Designing a minibinder against a Bacillota glutaredoxin

A protein surface that mixes oily side chains with polar groups poses a double problem: a binder must cover the former while replacing the hydrogen bonds that the latter made with water. The site on this target, a glutaredoxin from Bacillota, set leucines, an isoleucine and a phenylalanine among serines, aspartates and accessible backbone. All structures and binding outcomes described here were predicted by computer, and none was measured in an assay.

Target sequence: MKITVIGSHLCPDTLAALNKLSAVGADIDFKDILSCHADLKEYLKLRDTNALYDEIRGTESLGIPCFVLENNEMTMDIKKALEG

Starting minibinder, 94 residues: SLKERLIDALTDLAETLAEEARASGNDPDLVASSVYIQFIRNQVEQSNDPAKIVRKVRKALSTPNMKRQASEDPDIHEGLSEALRVLNRVAAAQ

Structure prediction before any mutation:
């Protein structure tokens, strides 16, 4: 299973998700918004434009982790991400 | 092998970070750094692509928080330096 995780290495929920996905053998592409500008810019584009973030924009919440499934479906629900 | 040495160096660094986190009353940044380095170690263990390994590990070892933690604690500094030395040898071998 291939999955993109958009999050932060300082976010406990992101780290828990990464470990759960690693345990099931997922091929993880981790976009760490606190490691480099490219990952941060990718996240900001999503937070600014994607309907998933409609309730988050303008708040202090980051909306991470966010999962992009192999079929390009996006969710913030780790249980849905684990189902693939 | 260089991959095994890198795994060992990352394991040692994660253990050092965990020990310092406990000594600090579970400073959340040190806890997070320890957990993240453990995750990176697992990713190295699962990968057979040296270029991908080098990219992922270097990104993880180069964060501002890791640099600050190493500047403040000589045991973390030593662990980070060793991981970087081994990583550079992995990079040179490809």
């Amino acid at each position: 299973m291939k999955i993109t995780v958009i999050g932060s290495h300082l976010c406990p929920d992101t780290l828990a998700a990464l470990n759960k996905l690693s345990a099931v053998g997922a091929d993880i592409d981790f976009k760490d918004i606190l490691s480099c500008h490219a990952d941060l810019k990718e996240y900001l584009k999503l937070r600014d434009t994607n309907a998933l973030y409609d309730e988050i924009r303008g708040t202090e919440s980051l909306g991470i982790p966010c999962f992009v499934l192999e079929n390009n479906e996006m969710t913030m629900d780790i249980k849905k991400a684990l189902e693939g | 092998s260089l991959k095994e040495r890198l795994i060992d160096a990352l394991t040692d660094l994660a253990e050092t970070l965990a020990e310092e986190a406990r000594a600090s009353g579970n400073d959340p940044d040190l806890v997070a750094s320890s957990v993240y380095i453990q995750f990176i170690r697992n990713q190295v263990e699962q990968s057979n692509d040296p270029a991908k390994i080098v990219r992922k590990v270097r990104k993880a070892l180069s964060t501002p928080n890791m640099k600050r933690q190493a500047s403040e604690d000589p045991d973390i500094h030593e662990g980070l330096s060793e991981a970087l030395r081994v990583l550079n040898r992995v990079a040179a071998a490809q």

The binder presented mainly its second and third helices to the target. Each mutant was made from the best design so far, called the parent, and compared with it. Substitutions always refer to the binder.

The first mutant was V35S + Q46N + K59R. In the parent, Val35 touched target Leu15, Gln46 hydrogen-bonded to target Ser22, and Lys59 lay against target Ser35 while forming a salt bridge with Asp39. Predicted binding was about the same, and the parent was kept. Ser35 of the binder added hydrogen bonds to target Asn19, Asn46 lost steady contact, and Arg59 reached target Cys36 but lacked the salt bridge. Gains and losses may have cancelled.

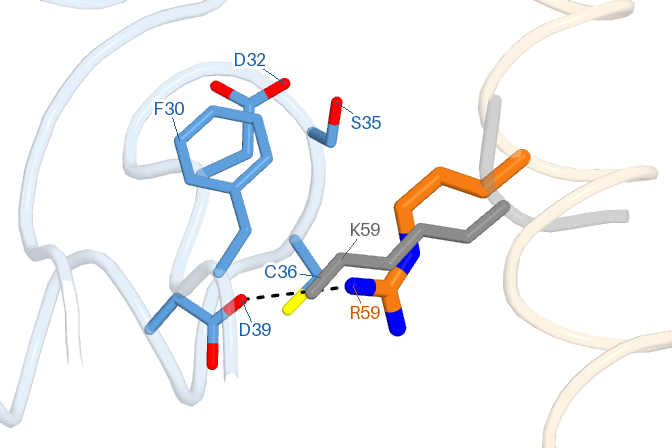
K59R near target Ser35, Cys36 and Asp39, with the old side chain gray, the new one orange and target residues blue. Here and below, any dashes link polar atoms that lie close in one sampled model; the text goes by what most predictions agree on, which may be fewer bonds.

A32F + N42S + K59W replaced an alanine resting on target Leu10, an asparagine grazing target Asn19 and Ser22, and the salt-bridging lysine. The mutant ranked far worse. It could not be placed reliably on the target, so crowding by the two new rings was only one possible explanation.

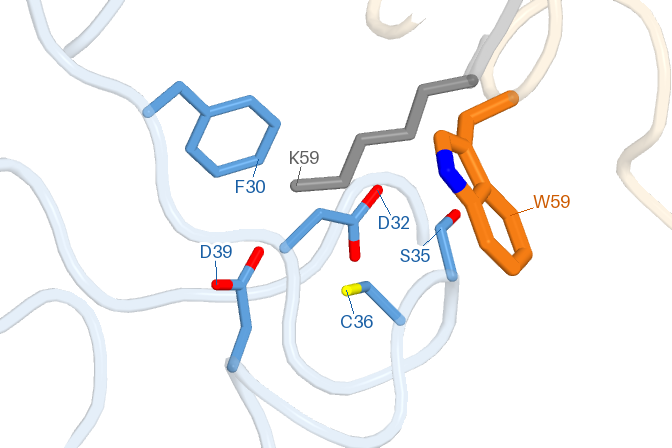
K59W with target Phe30, Ser35 and Asp39.

P28K + D29V altered the start of the second helix, where Pro28 had no steady target contact and Asp29 only brushed target Leu10. This mutant was predicted to bind far more tightly and became the parent. Val29 and binder Asn65 both settled against target Leu10, while Lys28 made no lasting contact. Exchanging a carboxylate for a nonpolar group beside a leucine probably made that patch easier to bury, although an effect of Lys28 could not be separated out.

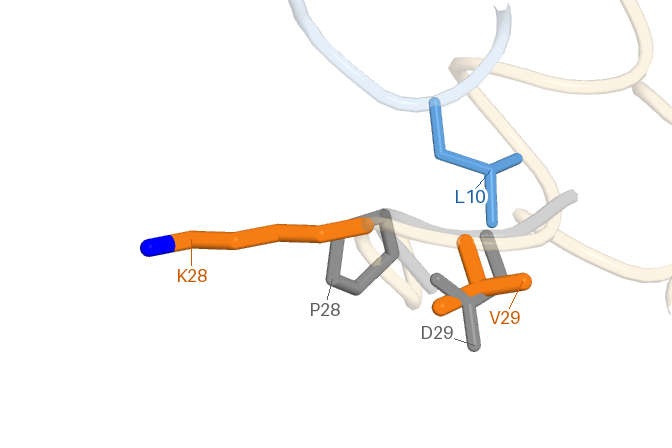
D29V and P28K with target Leu10.

In the new parent, Gln43 hydrogen-bonded to target Ser22 and Asn65 touched target Leu10. Changing them through Q43E + N65T was predicted to impair binding. Glu43 kept the bond to Ser22, whereas Thr65 left Leu10 and bonded to target His9. Reduced cover over the leucine may have been the cost.

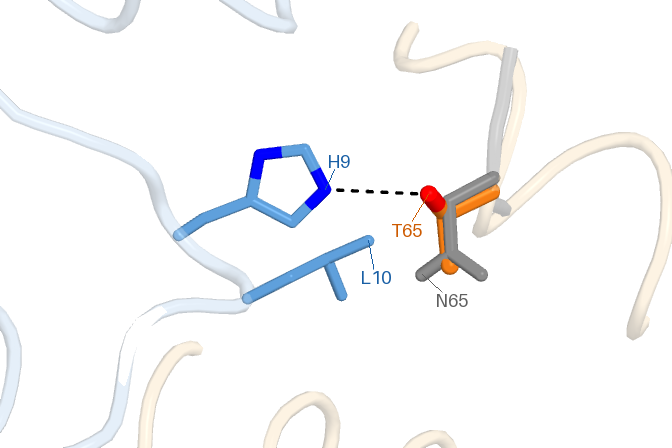
N65T beside target His9 and Leu10.

V29P + Y36M changed the valine on target Leu10 and the tyrosine lying against target His9, Leu15 and Phe30. Predicted binding was much weaker. Pro29 scarcely reached Leu10, Met36 kept the tyrosine's neighbors, and contacts shifted elsewhere. Looser packing on the leucine, or a flexible chain in place of a broad ring, could have been responsible.

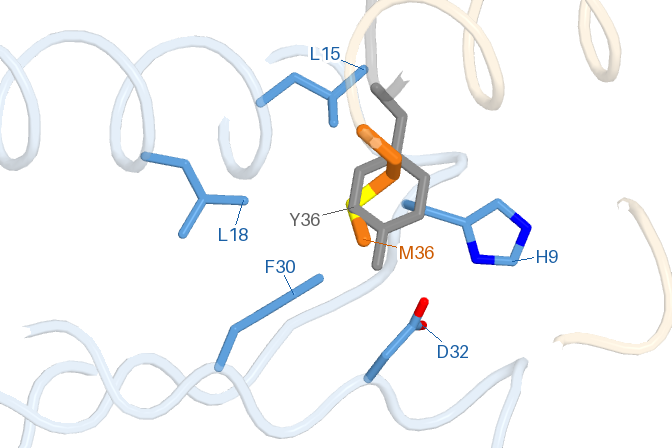
Y36M among target His9, Leu15 and Phe30.

Next came A32R + F39L. Ala32 had touched target Leu10, and Phe39 had covered target Leu18, Ser22 and Ile28. The pair ranked far worse. Arg32 bonded to the backbone of target Leu10 and added contacts with Pro12 and Leu15, but Leu39 shifted toward target Leu15 and Asn19, leaving Ser22 and Ile28. The added contacts apparently did not repay the loss of the ring or the cost of a charge near nonpolar residues.

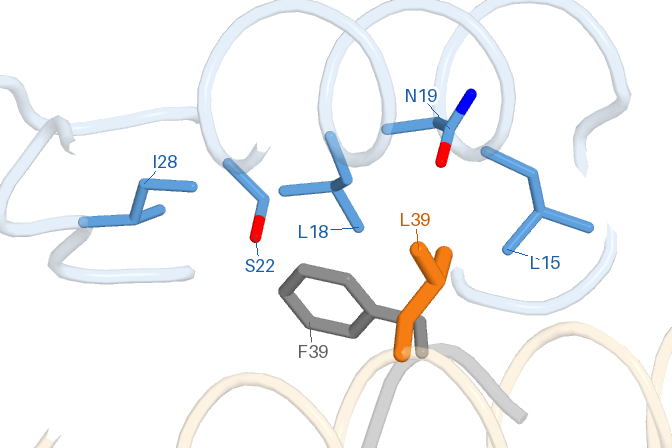
F39L with target Leu15, Leu18, Asn19, Ser22 and Ile28.

K56E + T63I + P64Q involved a lysine skimming target Ile28, a loop threonine against target His9 and Ser35, and a proline just reaching target Leu34 and Ser35. Together the substitutions were expected to hurt greatly. No dependable complex emerged to show whether the charge reversal or the changes around the loop mattered more.

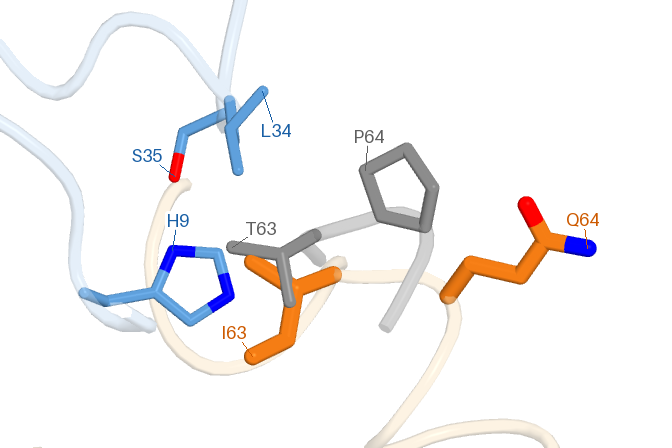
T63I and P64Q near target His9, Leu34 and Ser35.

F39L + K56M exchanged the ring over target Leu18, Ser22 and Ile28, along with the lysine at the edge of Ile28. The mutant was predicted to bind far more weakly, and its position on the target was uncertain. A second loss involving Leu39 suggested that hydrophobicity alone was insufficient there, though both cases included another substitution.

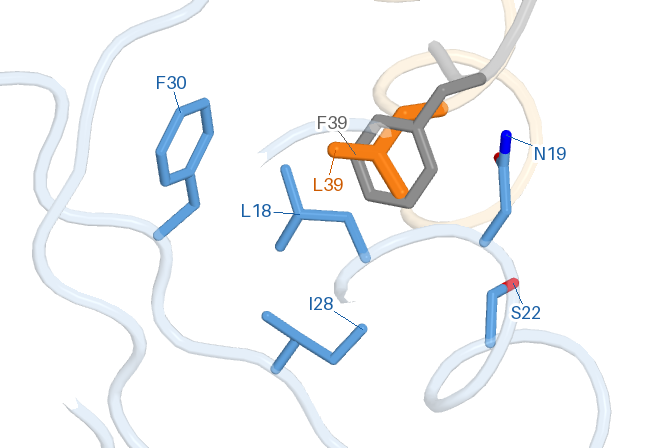
F39L with target Leu18, Ser22, Ile28 and Phe30.

A32V + K56N + N65E altered two residues touching target Leu10, Ala32 and Asn65, plus the lysine near target Ile28. It ranked much worse than the parent. Val32 added target Leu15, Glu65 kept Leu10 and bonded to target His9, and Asn56 had no steady partner. These contacts did not explain so large a drop.

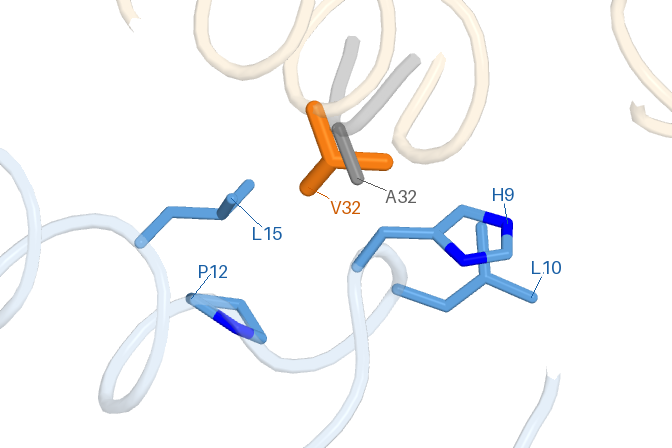
A32V beside target Leu10, Pro12 and Leu15.

F39Y + K59R made two conservative exchanges. Phe39 sat on target Leu18, Ser22 and Ile28, while Lys59 in this parent engaged target Ser35, Asp39 and the backbone of Phe30. Predicted binding was far weaker. Tyr39 retained the same neighbors, and Arg59 lost only Ser35. Since K59R had been tolerated in the first mutant, suspicion fell on placing a hydroxyl in a largely nonpolar patch, although the backgrounds differed.

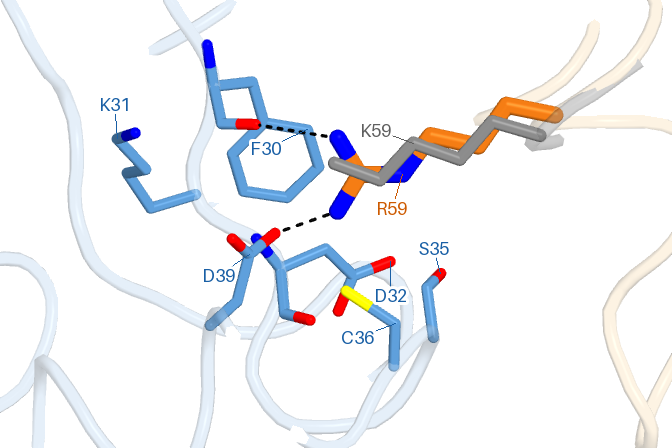
K59R with target Phe30, Ser35 and Asp39.

S33A + Y36Q replaced a serine in faint contact with target Leu10 and the tyrosine over target His9, Leu15 and Phe30. The combination was predicted to impair binding severely and gave no trustworthy bound structure. A polar glutamine was plausibly a poor substitute for an aromatic face on that surface.

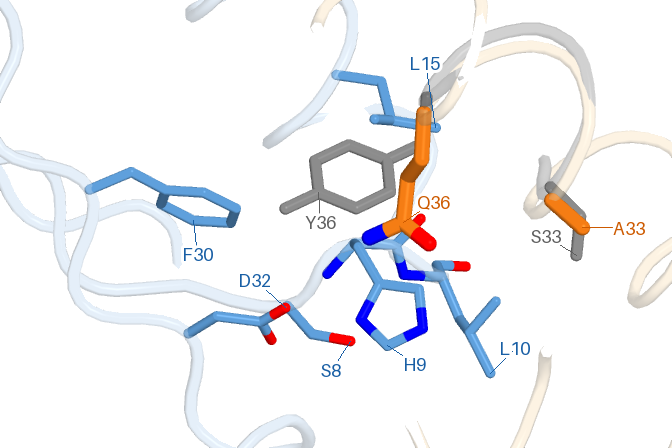
Y36Q and S33A laid onto the parent's pose, with target His9, Leu10, Leu15 and Phe30.

In A32N + K59A + T63Q, the outgoing residues were the alanine on target Leu10, the lysine paired with target Asp39, and the threonine against target His9 and Ser35. The mutant ranked far worse and lacked a well-defined placement. Alanine could not supply the lysine's polar bonds, but any of the three substitutions might have contributed.

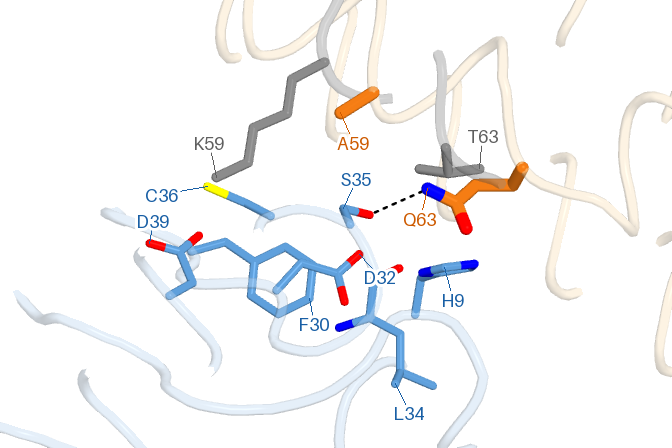
T63Q and K59A near target His9, Phe30, Ser35 and Asp39.

A32F + P64F put rings where Ala32 met target Leu10 and Pro64 grazed target Leu34 and Ser35. Predicted binding was weaker. Phe32 spread over target Leu10, Pro12 and Leu15, while Phe64 found no steady contact. Losing proline at the start of the binder's fourth helix may have outweighed the broader packing.

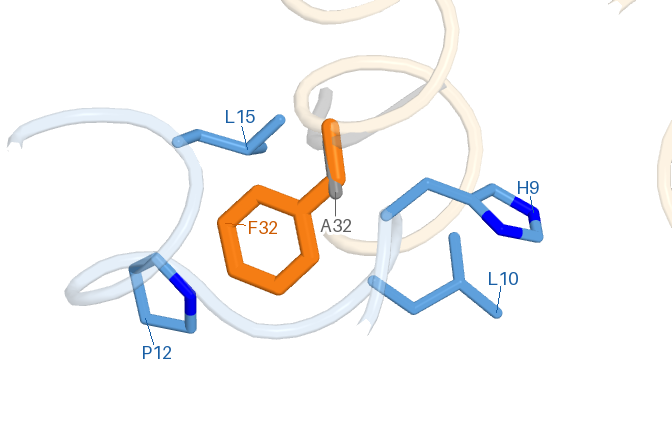
A32F with target Leu10, Pro12 and Leu15.

F39S + K56Y + K59R changed the phenylalanine on target Leu18, Ser22 and Ile28 and the lysines near target Ile28 and Asp39. These substitutions were expected to hurt badly. No reliable arrangement was found, though a small serine would presumably have left the phenylalanine's patch uncovered.

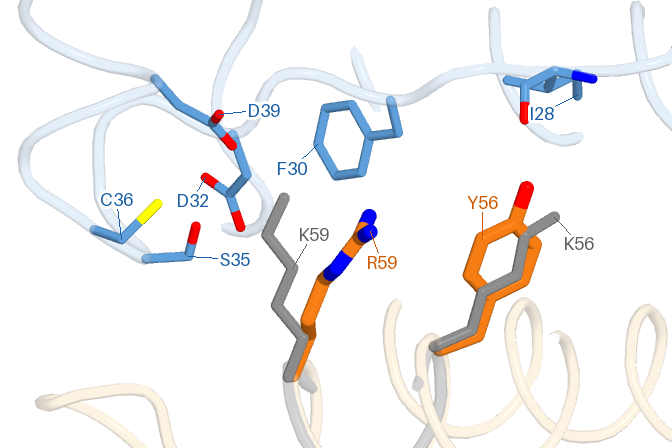
K59R and K56Y laid onto the parent's pose, with target Ile28, Phe30, Ser35 and Asp39.

Y36W + F39Y + K59N enlarged the rings resting on target Leu15 and Leu18 and shortened the residue reaching target Asp39. The mutant ranked far worse, with no convincing position on the target. Keeping both residues aromatic was not enough, perhaps because ring shape or the lysine's reach also mattered.

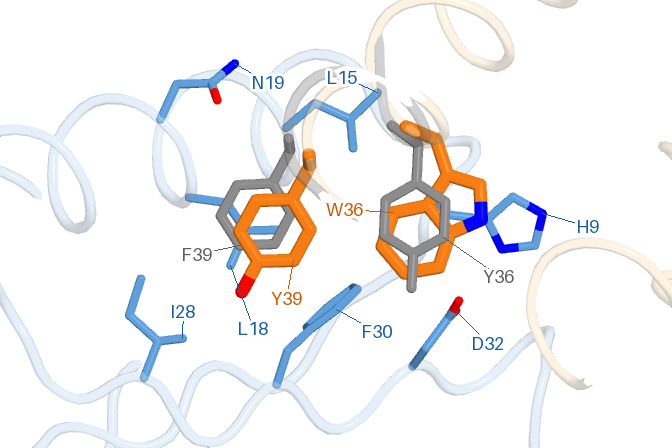
Y36W and F39Y among target His9, Leu15, Leu18, Ile28 and Phe30.

A32Y + Q43E + Q46R replaced the alanine on target Leu10 and two glutamines hydrogen-bonded to target Ser22. It was predicted to improve binding and became the parent. Tyr32 covered target Leu10, Pro12 and Leu15. Glu43 and Arg46 both held Ser22, and the arginine also touched target Gly25 and bonded to the backbone of Ala26. Binder Asn65 gained a hydrogen bond to target His9. Wider coverage at both ends of the helix probably helped, but no single substitution could be credited.

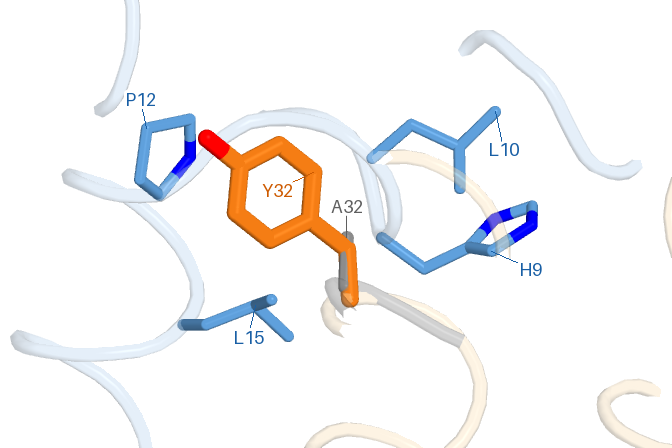
A32Y beside target His9, Leu10, Pro12 and Leu15.

Y32F + V35E + K59E altered the new tyrosine over target Leu10, Pro12 and Leu15, the valine on target Leu15, and the lysine paired with target Asp39. The mutant was predicted to bind much more weakly, and its bound geometry was unresolved. One glutamate facing a leucine and another facing an aspartate offered likely reasons: buried charge and repulsion.

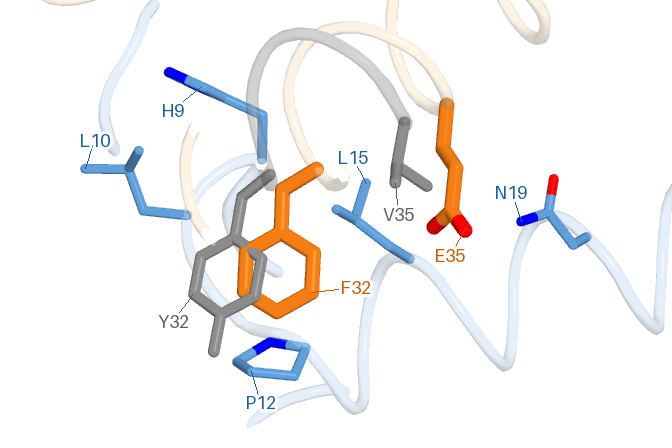
Y32F and V35E with target Leu10, Pro12, Leu15 and Asn19.

Y32R + K56A + K59R replaced that same tyrosine and two lysines, which in this parent bonded to the target backbone at Ile28 and Phe30. It ranked far worse. Arg32 kept the tyrosine's neighbors and bonded to the backbone of target Leu10, and Arg59 preserved the lysine's contacts. However, Ala56 lost its partner, binder Thr63 left target Ser35, and binder Asn65 released target His9 and Leu10. These scattered losses may together have caused the decline.

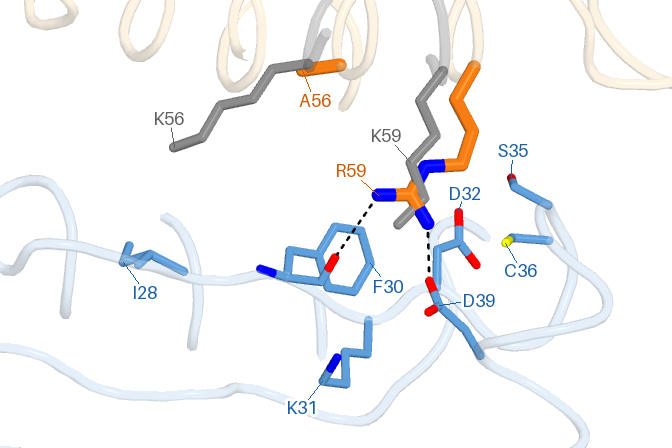
K59R and K56A near target Ile28, Phe30, Ser35 and Asp39.

The best design overall carried P28K + D29V + A32Y + Q43E + Q46R. It ranked far better than the starting design, and its interface was predicted with confidence.

Final sequence: SLKERLIDALTDLAETLAEEARASGNDKVLVYSSVYIQFIRNEVERSNDPAKIVRKVRKALSTPNMKRQASEDPDIHEGLSEALRVLNRVAAAQ

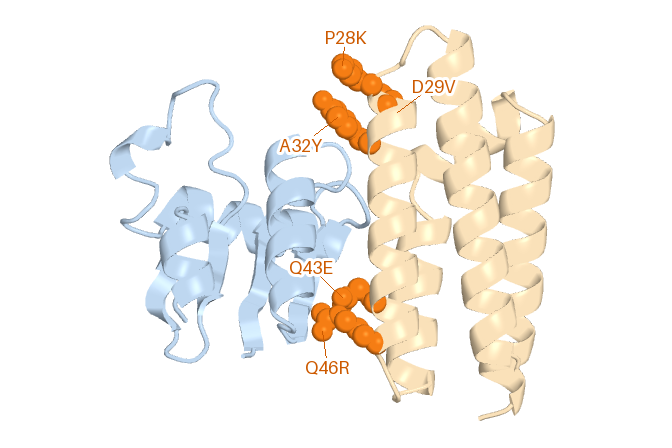
The final complex, with the target pale blue, the binder pale orange and side chains that differ from the start as orange spheres.

The predictions favored a binder whose second helix laid a nonpolar stripe along the target: Val29 at target Leu10, Tyr32 across target Leu10, Pro12 and Leu15, Val35 on target Leu15, Tyr36 against target His9, Leu15 and Phe30, and Phe39 over target Leu18, Ser22 and Ile28. Around this stripe they favored long polar side chains. Binder Glu43 and Arg46 met target Ser22, binder Lys52 and Lys59 paired with target Asp27 and Asp39, and binder Arg46, Lys56 and Lys59 bonded to the target backbone. The binder's smaller Thr63 and Asn65 completed the rim near target His9.

The predictions disfavored mutants that replaced binder Tyr36 or Phe39, even with related residues, as well as those that removed Lys56 or Pro64 or put acidic residues at positions 35 and 59. Extra contacts at binder position 32 did not guarantee a better rank. Because every mutant combined substitutions, these preferences remained inferences, but they pointed toward keeping the central rings and lysines while extending coverage at the ends of the helix.